The starting design is an antibody Fv that lies across a largely helical face of its target, a lysozyme inhibitor LprI family protein from Thiofilum, or possibly one domain of it.

Target sequence: MRILWGGLLWLTLSSYAGAANLNCTEIEKFSDDDSAIDLCLKQANDTLNRNYEQLQKRYKTSREKSTALLNMQIAWLALREAQCDLAGYNAQTKNSLMRTAQRCVVKMTLKRAHELREMP

Starting design: VH: EVQLVESGGGLVQPGGSLRLSCAASGYTFLFRYVHWVRQAPGKGLEWVARVYPLRGKTSYNQKFKGRFTLSVDNSKNTAYLQMNSLRAEDTAVYYCARDSMDWWGQGTLVTVSS VL: DIQMTQSPSSLSASVGDRVTITCRSSQSLDYSKGNNRLHWYQQKPGKAPKLLIYTVSYLESGVPSRFSGSGSGTDFTLTISSLQPEDFATYFCSQSNSDSITFGQGTKVEIK

The predicted pose of the binder on its target:
């Protein structure tokens, strides 16, 4: 299609200067880029929350399903925190602890967002 | 549609108190940060505090710690800013905003004047 | 706290002009936790601020490509490549590297 810097299209619609959409499923390719990791954290959490909100709307008329959905999400958030803390502590160096934990959060969150999108 | 609606502003005397509310709708309140940011007339933006509603964990601009308290009522999807010992310099429009401040409410005016 | 200082405080420009606004932090934003969490906001009179750029250079959805951001460490810039009538507003930078978020004092962009 169009590929540019400085105002012409190289990916999609009108985000041509100063930014491009990152493929956050490939977060390991950006392991030394803290700004890319931060952007991916934002995007992954936004996607997770949007997909959760769709389920919330779908289950709105069932108190039982709504309660189960909330409890499931709270439990999953606790799992993500604990699992990614462990991943960070298993990092090869203390200097890479935070980045390893953050990449873990990105990967788990994108996978979970996909799972939420596919729930009945 | 995402909405953040601030309320509770008004005229108050120095030394008085007000409680501001930020009512959220159109998204899941529990899982997104809420910030309070203020702007004195003709001046810039000043961050006041934030809370993560799921855990109730707060962080404050140290300037306001002890006078302002941020809390949530998750059953009402509402954040509250309790402001005590108000001074003339606290006169401002108070905004709530969520997460990375990608969405803001319309603001509520607080006037501290004799 | 990390103090943010913008320059200039105001400017007058014509439609089509290139506009550059600078933001300087009192401490480097180049540290391993939250590297360069520097954001830009636009505010029109009587309205709430609107996020333009997240983390130095990433445009929010719906922000025109004439806006761009750059910088690192202590020095950051917002550039509007060709000023449009709807761009006359006040612009703020902010940092979220520390637990306490701070804003620059703002730059008012006025029509000449």
């Amino acid at each position: 299609m169009r590929i540019l810097w400085g105002g012409l299209l190289w990916l999609t619609l009108s985000s041509y200067a100063g930014a491009a959409n990152l493929n956050c499923t490939e977060i390991e390719k950006f392991s030394d880029d803290d700004s890319a990791i931060d952007l991916c954290l934002k995007q992954a959490n936004d996607t997770l929350n949007r997909n959760y909100e769709q389920l919330q709307k779908r289950y709105k008329t069932s108190r039982e399903k709504s309660t189960a959905l909330l409890n499931m999400q709270i439990a999953w958030l606790a799992l993500r925190e604990a699992q990614c803390d462990l991943a960070g502590y298993n990092a090869q160096t203390k200097n890479s602890l935070m980045r390893t934990a953050q990449r873990c959060v990105v990967k788990m969150t994108l996978k979970r967002a996909h799972e939420l999108r596919e729930m009945p | 549609e995402v909405q953040l609606v601030e309320s509770g502003g008004g005229l108050v005397q120095p030394g008085g108190s007000l409680r501001l509310s930020c009512a959220a709708s159109g998204y899941t309140f529990l899982f997104r940060y809420v910030h309070w940011v203020r702007q004195a007339p003709g001046k810039g933006l000043e961050w006041v505090a934030r809370v993560y509603p799921l855990r109730g964990k707060t962080s404050y601009n140290q300037k306001f710690k002890g006078r302002f308290t941020l809390s949530v009522d998750n059953s009402k999807n509402t954040a509250y800013l309790q402001m005590n010992s108000l001074r003339a310099e606290d006169t401002a429009v108070y905004y709530c905003a969520r997460d990375s401040m990608d969405w803001w409410g319309q603001g509520t005016l607080v006037t501290v004047s004799s | 706290d990390i103090q943010m200082t913008q320059s200039p405080s105001s400017l007058s420009a014509s439609v089509g002009d290139r506009v550059t606004i600078t933001c300087r932090s009192s401490q480097s934003l180049d540290y391993s936790k939250g590297n360069n969490r520097l954001h830009w906001y636009q505010q029109k009179p009587g309205k709430a601020p609107k996020l333009l750029i997240y983390t130095v250079s990433y445009l929010e959805s719906g922000v025109p490509s004439r806006f761009s951001g750059s910088g690192s460490g202590t020095d950051f810039t917002l550039t509007i490549s060709s000023l449009q009538p709807e761009d006359f507003a006040t612009y703020f930078c902010s940092q979220s590297n520390s637990d306490s978020i701070t804003f620059g004092q703002g730059t008012k962009v006025e029509i000449k």

Binder residues carry H: (heavy chain) or L: (light chain), target residues have no prefix, and numbering is sequential along each chain. In CDR-H1, H:Thr28 and H:Phe31 rest against Tyr52, while H:Arg32 pairs with Asp46 and Glu53. CDR-H2 reaches Ile74 and Glu81, and CDR-H3 lies by Lys42 and Asp46. The light chain covers the stretch from Asp34 to Lys42. All structures and changes in binding described here are computed, and none has been measured. Each mutant is built on the best design so far, called the working design, and compared with it.

With L:Tyr54 to Asp, the binder may well bind the target less avidly. This framework tyrosine lies against Leu39 and Lys42, and the mutant cannot be placed reliably. A short carboxylate is probably a poor substitute for a ring covering leucine, even with a lysine nearby.

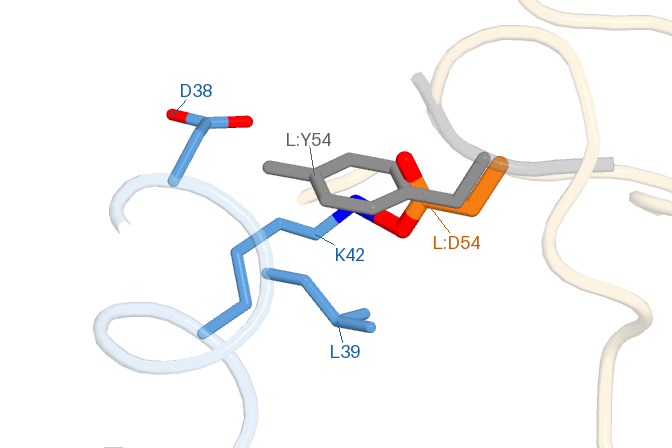
L:Tyr54 to Asp beside Asp38, Leu39 and Lys42, with the old side chain gray, the new one orange and target residues blue. The close-ups each come from a single predicted structure, whose polar contacts are dashed; the text goes by what most predictions agree on, which may be fewer bonds.

If H:Phe31 to Leu and L:Gly34 to Lys are introduced, the target is predicted to find the binder a looser partner. The phenylalanine sits among Tyr52, Gln73 and Leu77, whereas the glycine has no lasting contact. Leucine may fill that site less well, but the mutant's placement is uncertain and the two mutations cannot be separated.

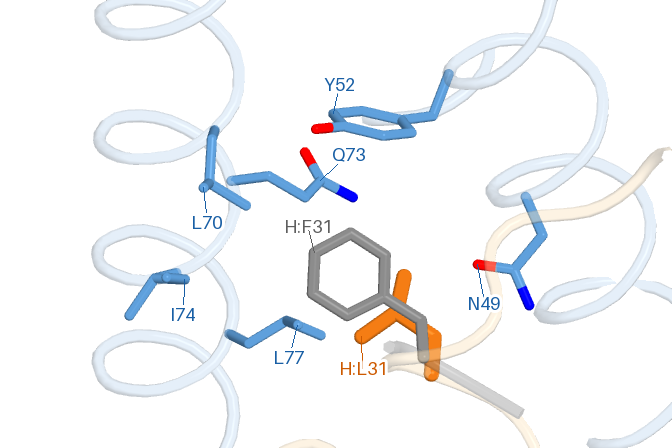
H:Phe31 to Leu, laid onto the earlier pose, near Tyr52, Gln73 and Leu77.

The mutant with H:Val34 to Ala and L:Ser98 to Tyr should bind about as well as the working design. Neither position engages the target steadily before or after, which fits the outcome, although the binder shifts. The starting design is retained.

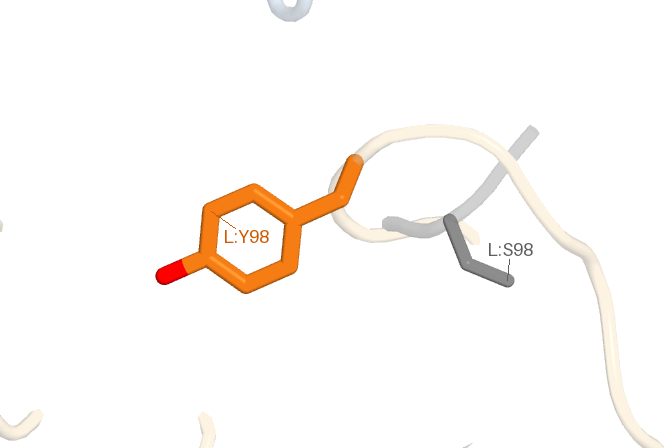
L:Ser98 to Tyr, with no target residue close enough to be drawn.

Carrying H:Arg55 to Lys, the binder is predicted to bind better. Both residues form a salt bridge with Glu81, so the contacts do not explain the gain, though the slimmer lysine may suit the shifted pose. This mutant becomes the working design.

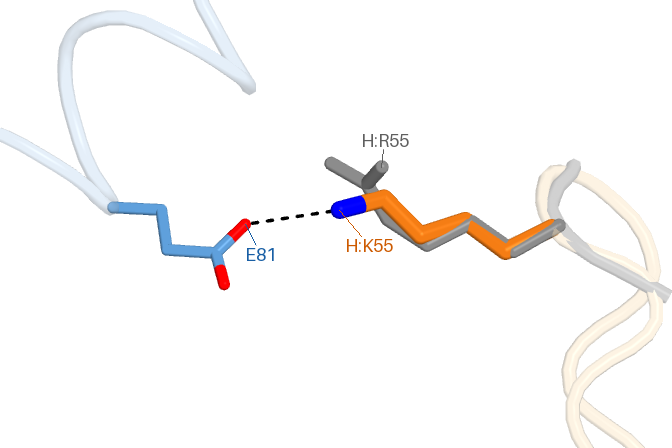
H:Arg55 to Lys beside Glu81.

H:Phe31 to Asn greatly destabilizes the modelled complex. The ring that met Tyr52, Gln73 and Leu77 gives way to a small polar amide, and no dependable pose emerges. Because this mutation is made alone, it points to a need for nonpolar bulk here, possibly aromatic given the leucine mutant.

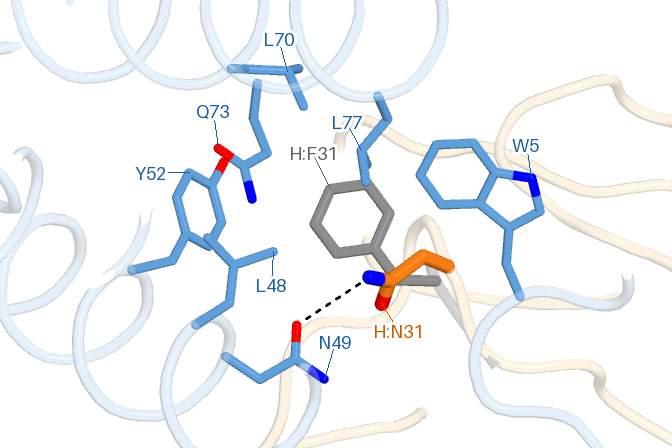
H:Phe31 to Asn, with surrounding residues including Tyr52, Gln73 and Leu77.

With H:Tyr52 to Pro and L:Leu59 to Met, the binder is expected to bind less avidly. The tyrosine only grazes Leu77, the leucine has no regular partner, and the mutant's position is unresolved. Proline might distort CDR-H2, but the lost contact alone explains little.

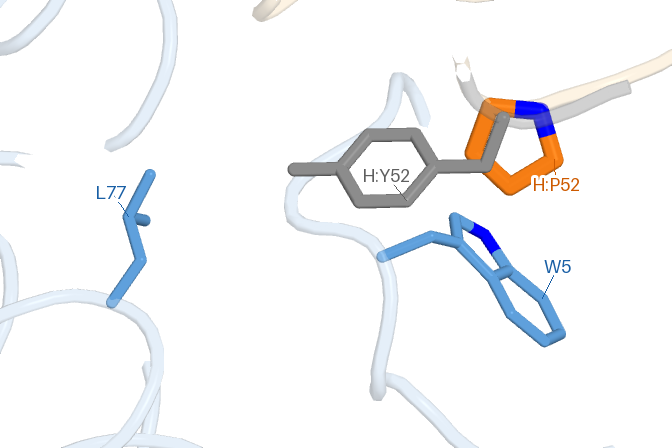
H:Tyr52 to Pro near Trp5 and Leu77.

If H:Arg32 to Tyr and H:Asp102 to Glu are engineered in, the target should find the binder a tighter partner. The tyrosine trades a salt bridge with Asp46 for hydrogen bonds to Asp46 and Asn49, still lying against the latter. H:Asp102 sat near the like charge of Asp46, whereas the longer glutamate pairs with Lys42. As the binder shifts, H:Asp99 also pairs with Lys42 and H:Phe31 meets Asn49, although H:Arg98 nears the positive Lys42 and H:Thr28 loses its backbone hydrogen bond to Glu53. Either mutation could be responsible, and both are carried forward.

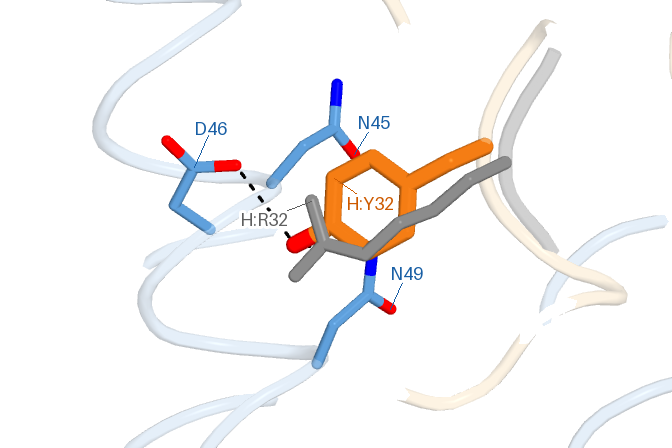
H:Arg32 to Tyr beside Asn45, Asp46 and Asn49.

The mutant with L:Thr55 to Asp and L:Tyr58 to Phe should bind far less tightly. In the working design, the threonine hydrogen-bonds to Ser35 and the tyrosine lies on Leu22, Ser35, Ala36 and Leu39. The mutant has no trustworthy pose. A new acid near Asp33 and Asp38 is a plausible cause, but the missing tyrosine hydroxyl may also matter.

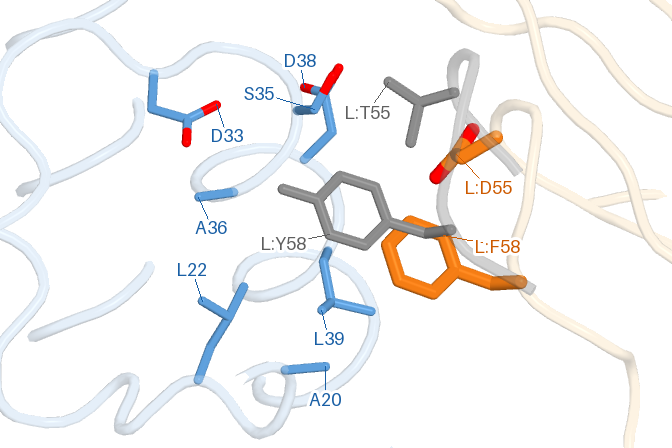
L:Thr55 to Asp and L:Tyr58 to Phe near Asp33, Ser35, Ala36, Asp38 and Leu39.

Carrying H:Lys55 to Arg and L:Ser61 to Glu, the binder is predicted to bind much worse. The lysine pairs with Glu81, the serine has no stable contact, and the mutant's placement is doubtful. Arginine made the same salt bridge in the starting design, so contacts do not account for so large a loss.

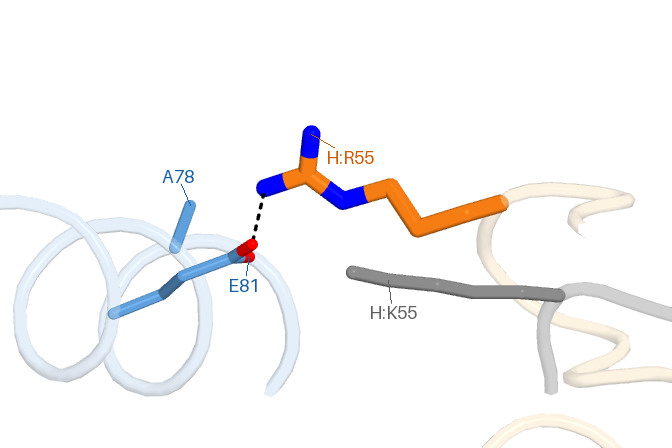
H:Lys55 to Arg near Ala78 and Glu81.

H:Tyr27 to Asn with L:Ser61 to Arg destabilizes the computed complex. The asparagine rests on Glu53, which the tyrosine only brushed, and L:Arg61 finds no partner. Elsewhere, H:Phe31 leaves Asn49, H:Ser100 leaves Lys42 and H:Glu102 approaches the like charge of Asp46. These indirect costs may outweigh both the new contact and the parting of H:Arg98 from Lys42.

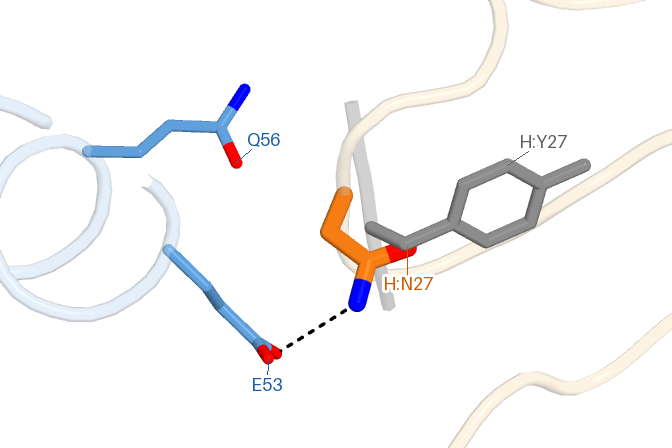
H:Tyr27 to Asn near Glu53 and Gln56, with the old binder laid onto the new pose.

With H:Glu102 to Asp and L:Tyr31 to Asp, the binder may well hold the target less avidly. H:Asp102 keeps the salt bridge with Lys42 but again lies near Asp46, and L:Asp31 loses the tyrosine's faint contact with Asn95. In the shifted pose H:Asp99 no longer pairs with Lys42, though the like-charge approaches of H:Arg98 and H:Asp99 also disappear. This is consistent with glutamate suiting H:102, without isolating it.

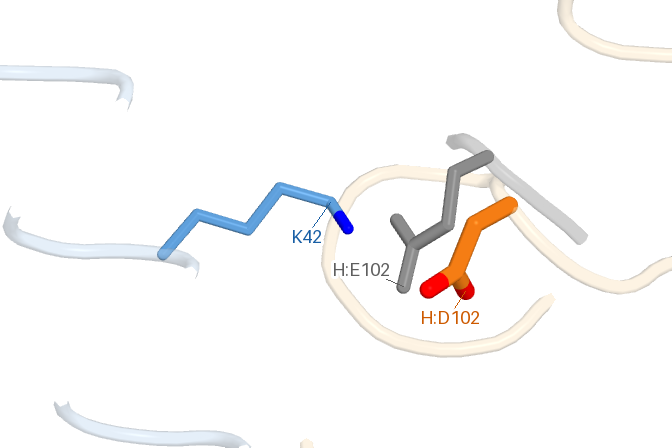
H:Glu102 to Asp beside Lys42.

If L:Tyr54 to Ser is introduced, the target is expected to find the binder a looser partner. The tyrosine lies on Asp38 and Leu39, while serine makes no lasting contact. The binder moves, L:Arg37 loses its packing against Asp38, L:Thr55 a hydrogen bond to Ser35, and H:Ser100 its contact with Lys42. Together with the aspartate mutant, this suggests that the ring's bulk helps seat the light chain.

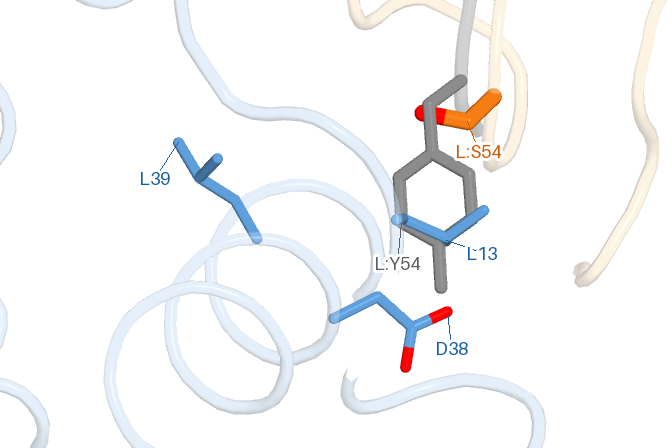
L:Tyr54 to Ser near Leu13, Asp38 and Leu39.

The mutant with L:Tyr31 to Arg and L:Ser98 to Arg should bind far more tightly. Where tyrosine skimmed Asn95, L:Arg31 forms a salt bridge with Asp38, a backbone hydrogen bond with Asp34 and a hydrogen bond with Gln102, and lies along Met98 and Arg99. A long cation plausibly suits this acidic edge, as the earlier aspartate would not. In the new pose L:Asn35 meets Met98, L:Thr55 exchanges a hydrogen bond to Ser35 for one to Asp38, and H:Ser100 slips from Lys42. L:Arg98 has no steady contact, so the contacts point to L:Arg31, although it is never tested alone. Both mutations enter the working design.

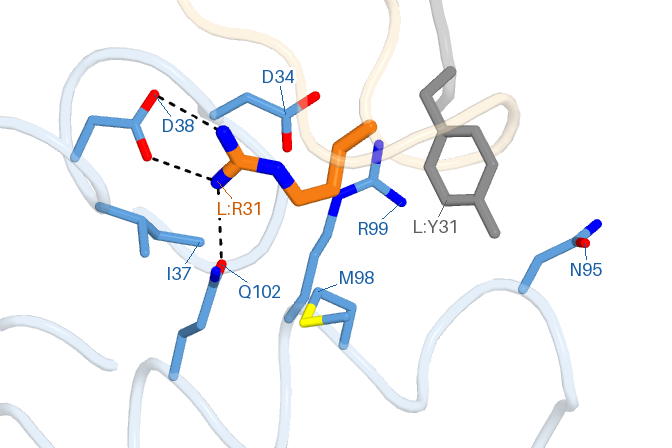
L:Tyr31 to Arg among Asp34, Asp38, Met98, Arg99 and Gln102.

Carrying L:Tyr58 to Gly, the binder is predicted to bind far worse. The ring covers Ala19, Ser35, Ala36 and Leu39, whereas glycine merely skirts Gly18. The binder shifts, H:Tyr32 loses its hydrogen bond to Asp46, and L:Arg31 loses Met98 and its backbone bond to Asp34. The tyrosine therefore seems to brace both chains in position.

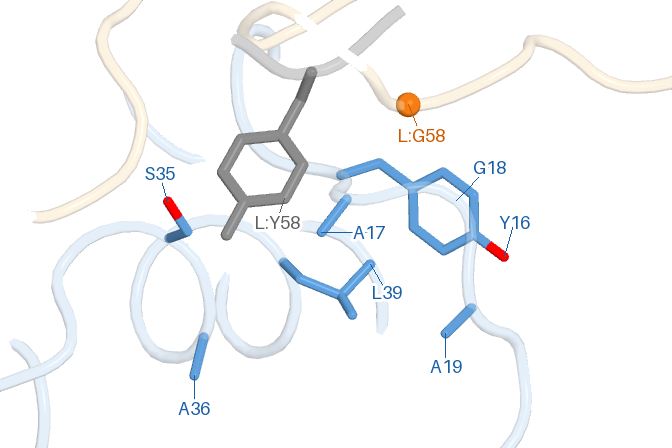
L:Tyr58 to Gly near Gly18, Ala19, Ser35, Ala36 and Leu39.

H:Ser100 to Arg with L:Asn35 to Asp strongly destabilizes the predicted complex. The arginine presses against Lys42, which serine hardly reached, and the aspartate gives up the asparagine's contact with Met98 and hydrogen bond to Gln102. As the pose changes, H:Thr28 leaves Tyr52 and L:Tyr54 leaves Asp38. Both crowded positive charge and the lost amide may contribute.

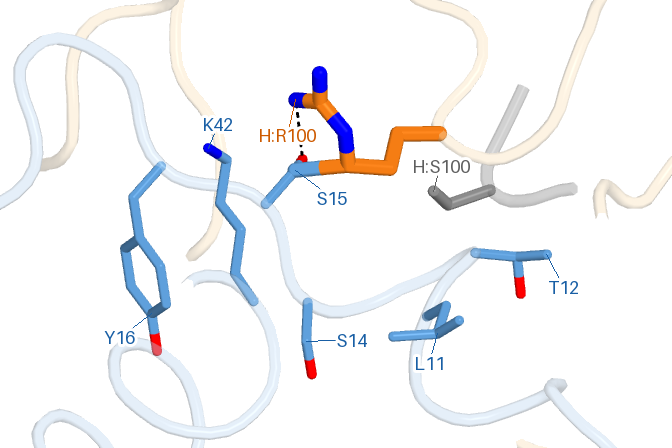
H:Ser100 to Arg near Tyr16 and Lys42.

The best design overall carries H:Arg32 to Tyr, H:Arg55 to Lys, H:Asp102 to Glu, L:Tyr31 to Arg and L:Ser98 to Arg. It is predicted to bind far better than the starting design, with a confidently modelled interface.

Final design: VH: EVQLVESGGGLVQPGGSLRLSCAASGYTFLFYYVHWVRQAPGKGLEWVARVYPLKGKTSYNQKFKGRFTLSVDNSKNTAYLQMNSLRAEDTAVYYCARDSMEWWGQGTLVTVSS VL: DIQMTQSPSSLSASVGDRVTITCRSSQSLDRSKGNNRLHWYQQKPGKAPKLLIYTVSYLESGVPSRFSGSGSGTDFTLTISSLQPEDFATYFCSQSNRDSITFGQGTKVEIK

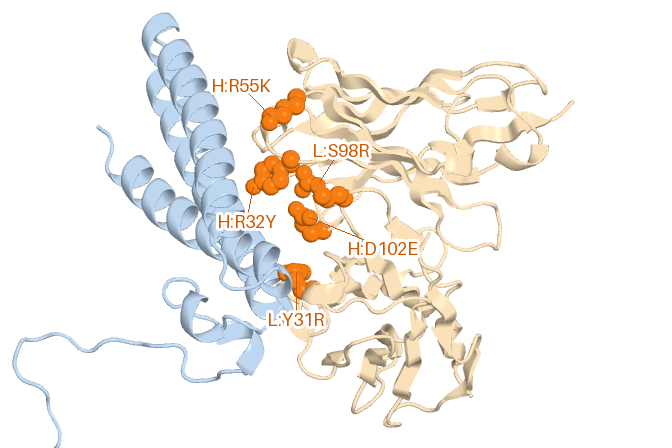
The whole final complex, with the target pale blue, the binder pale orange and side chains that differ from the start as orange spheres.

Against this target, the predictions favor aromatic side chains at H:31, among Tyr52, Gln73 and Leu77, and at L:54 and L:58, around Leu39. Single mutations support each of these, and small replacements are best avoided. The predictions also favor lysine over arginine at H:55, opposite Glu81. On the less direct evidence of paired mutations, they favor arginine at L:31 for Asp34, Asp38 and Gln102, glutamate at H:102 for Lys42, and tyrosine at H:32 for Asp46 and Asn49, with neutral hydrogen-bonding residues kept at L:35 and L:55. The same paired evidence counsels against new acids at L:31, L:35 and L:55, extra positive charge beside Lys42, and proline at H:52.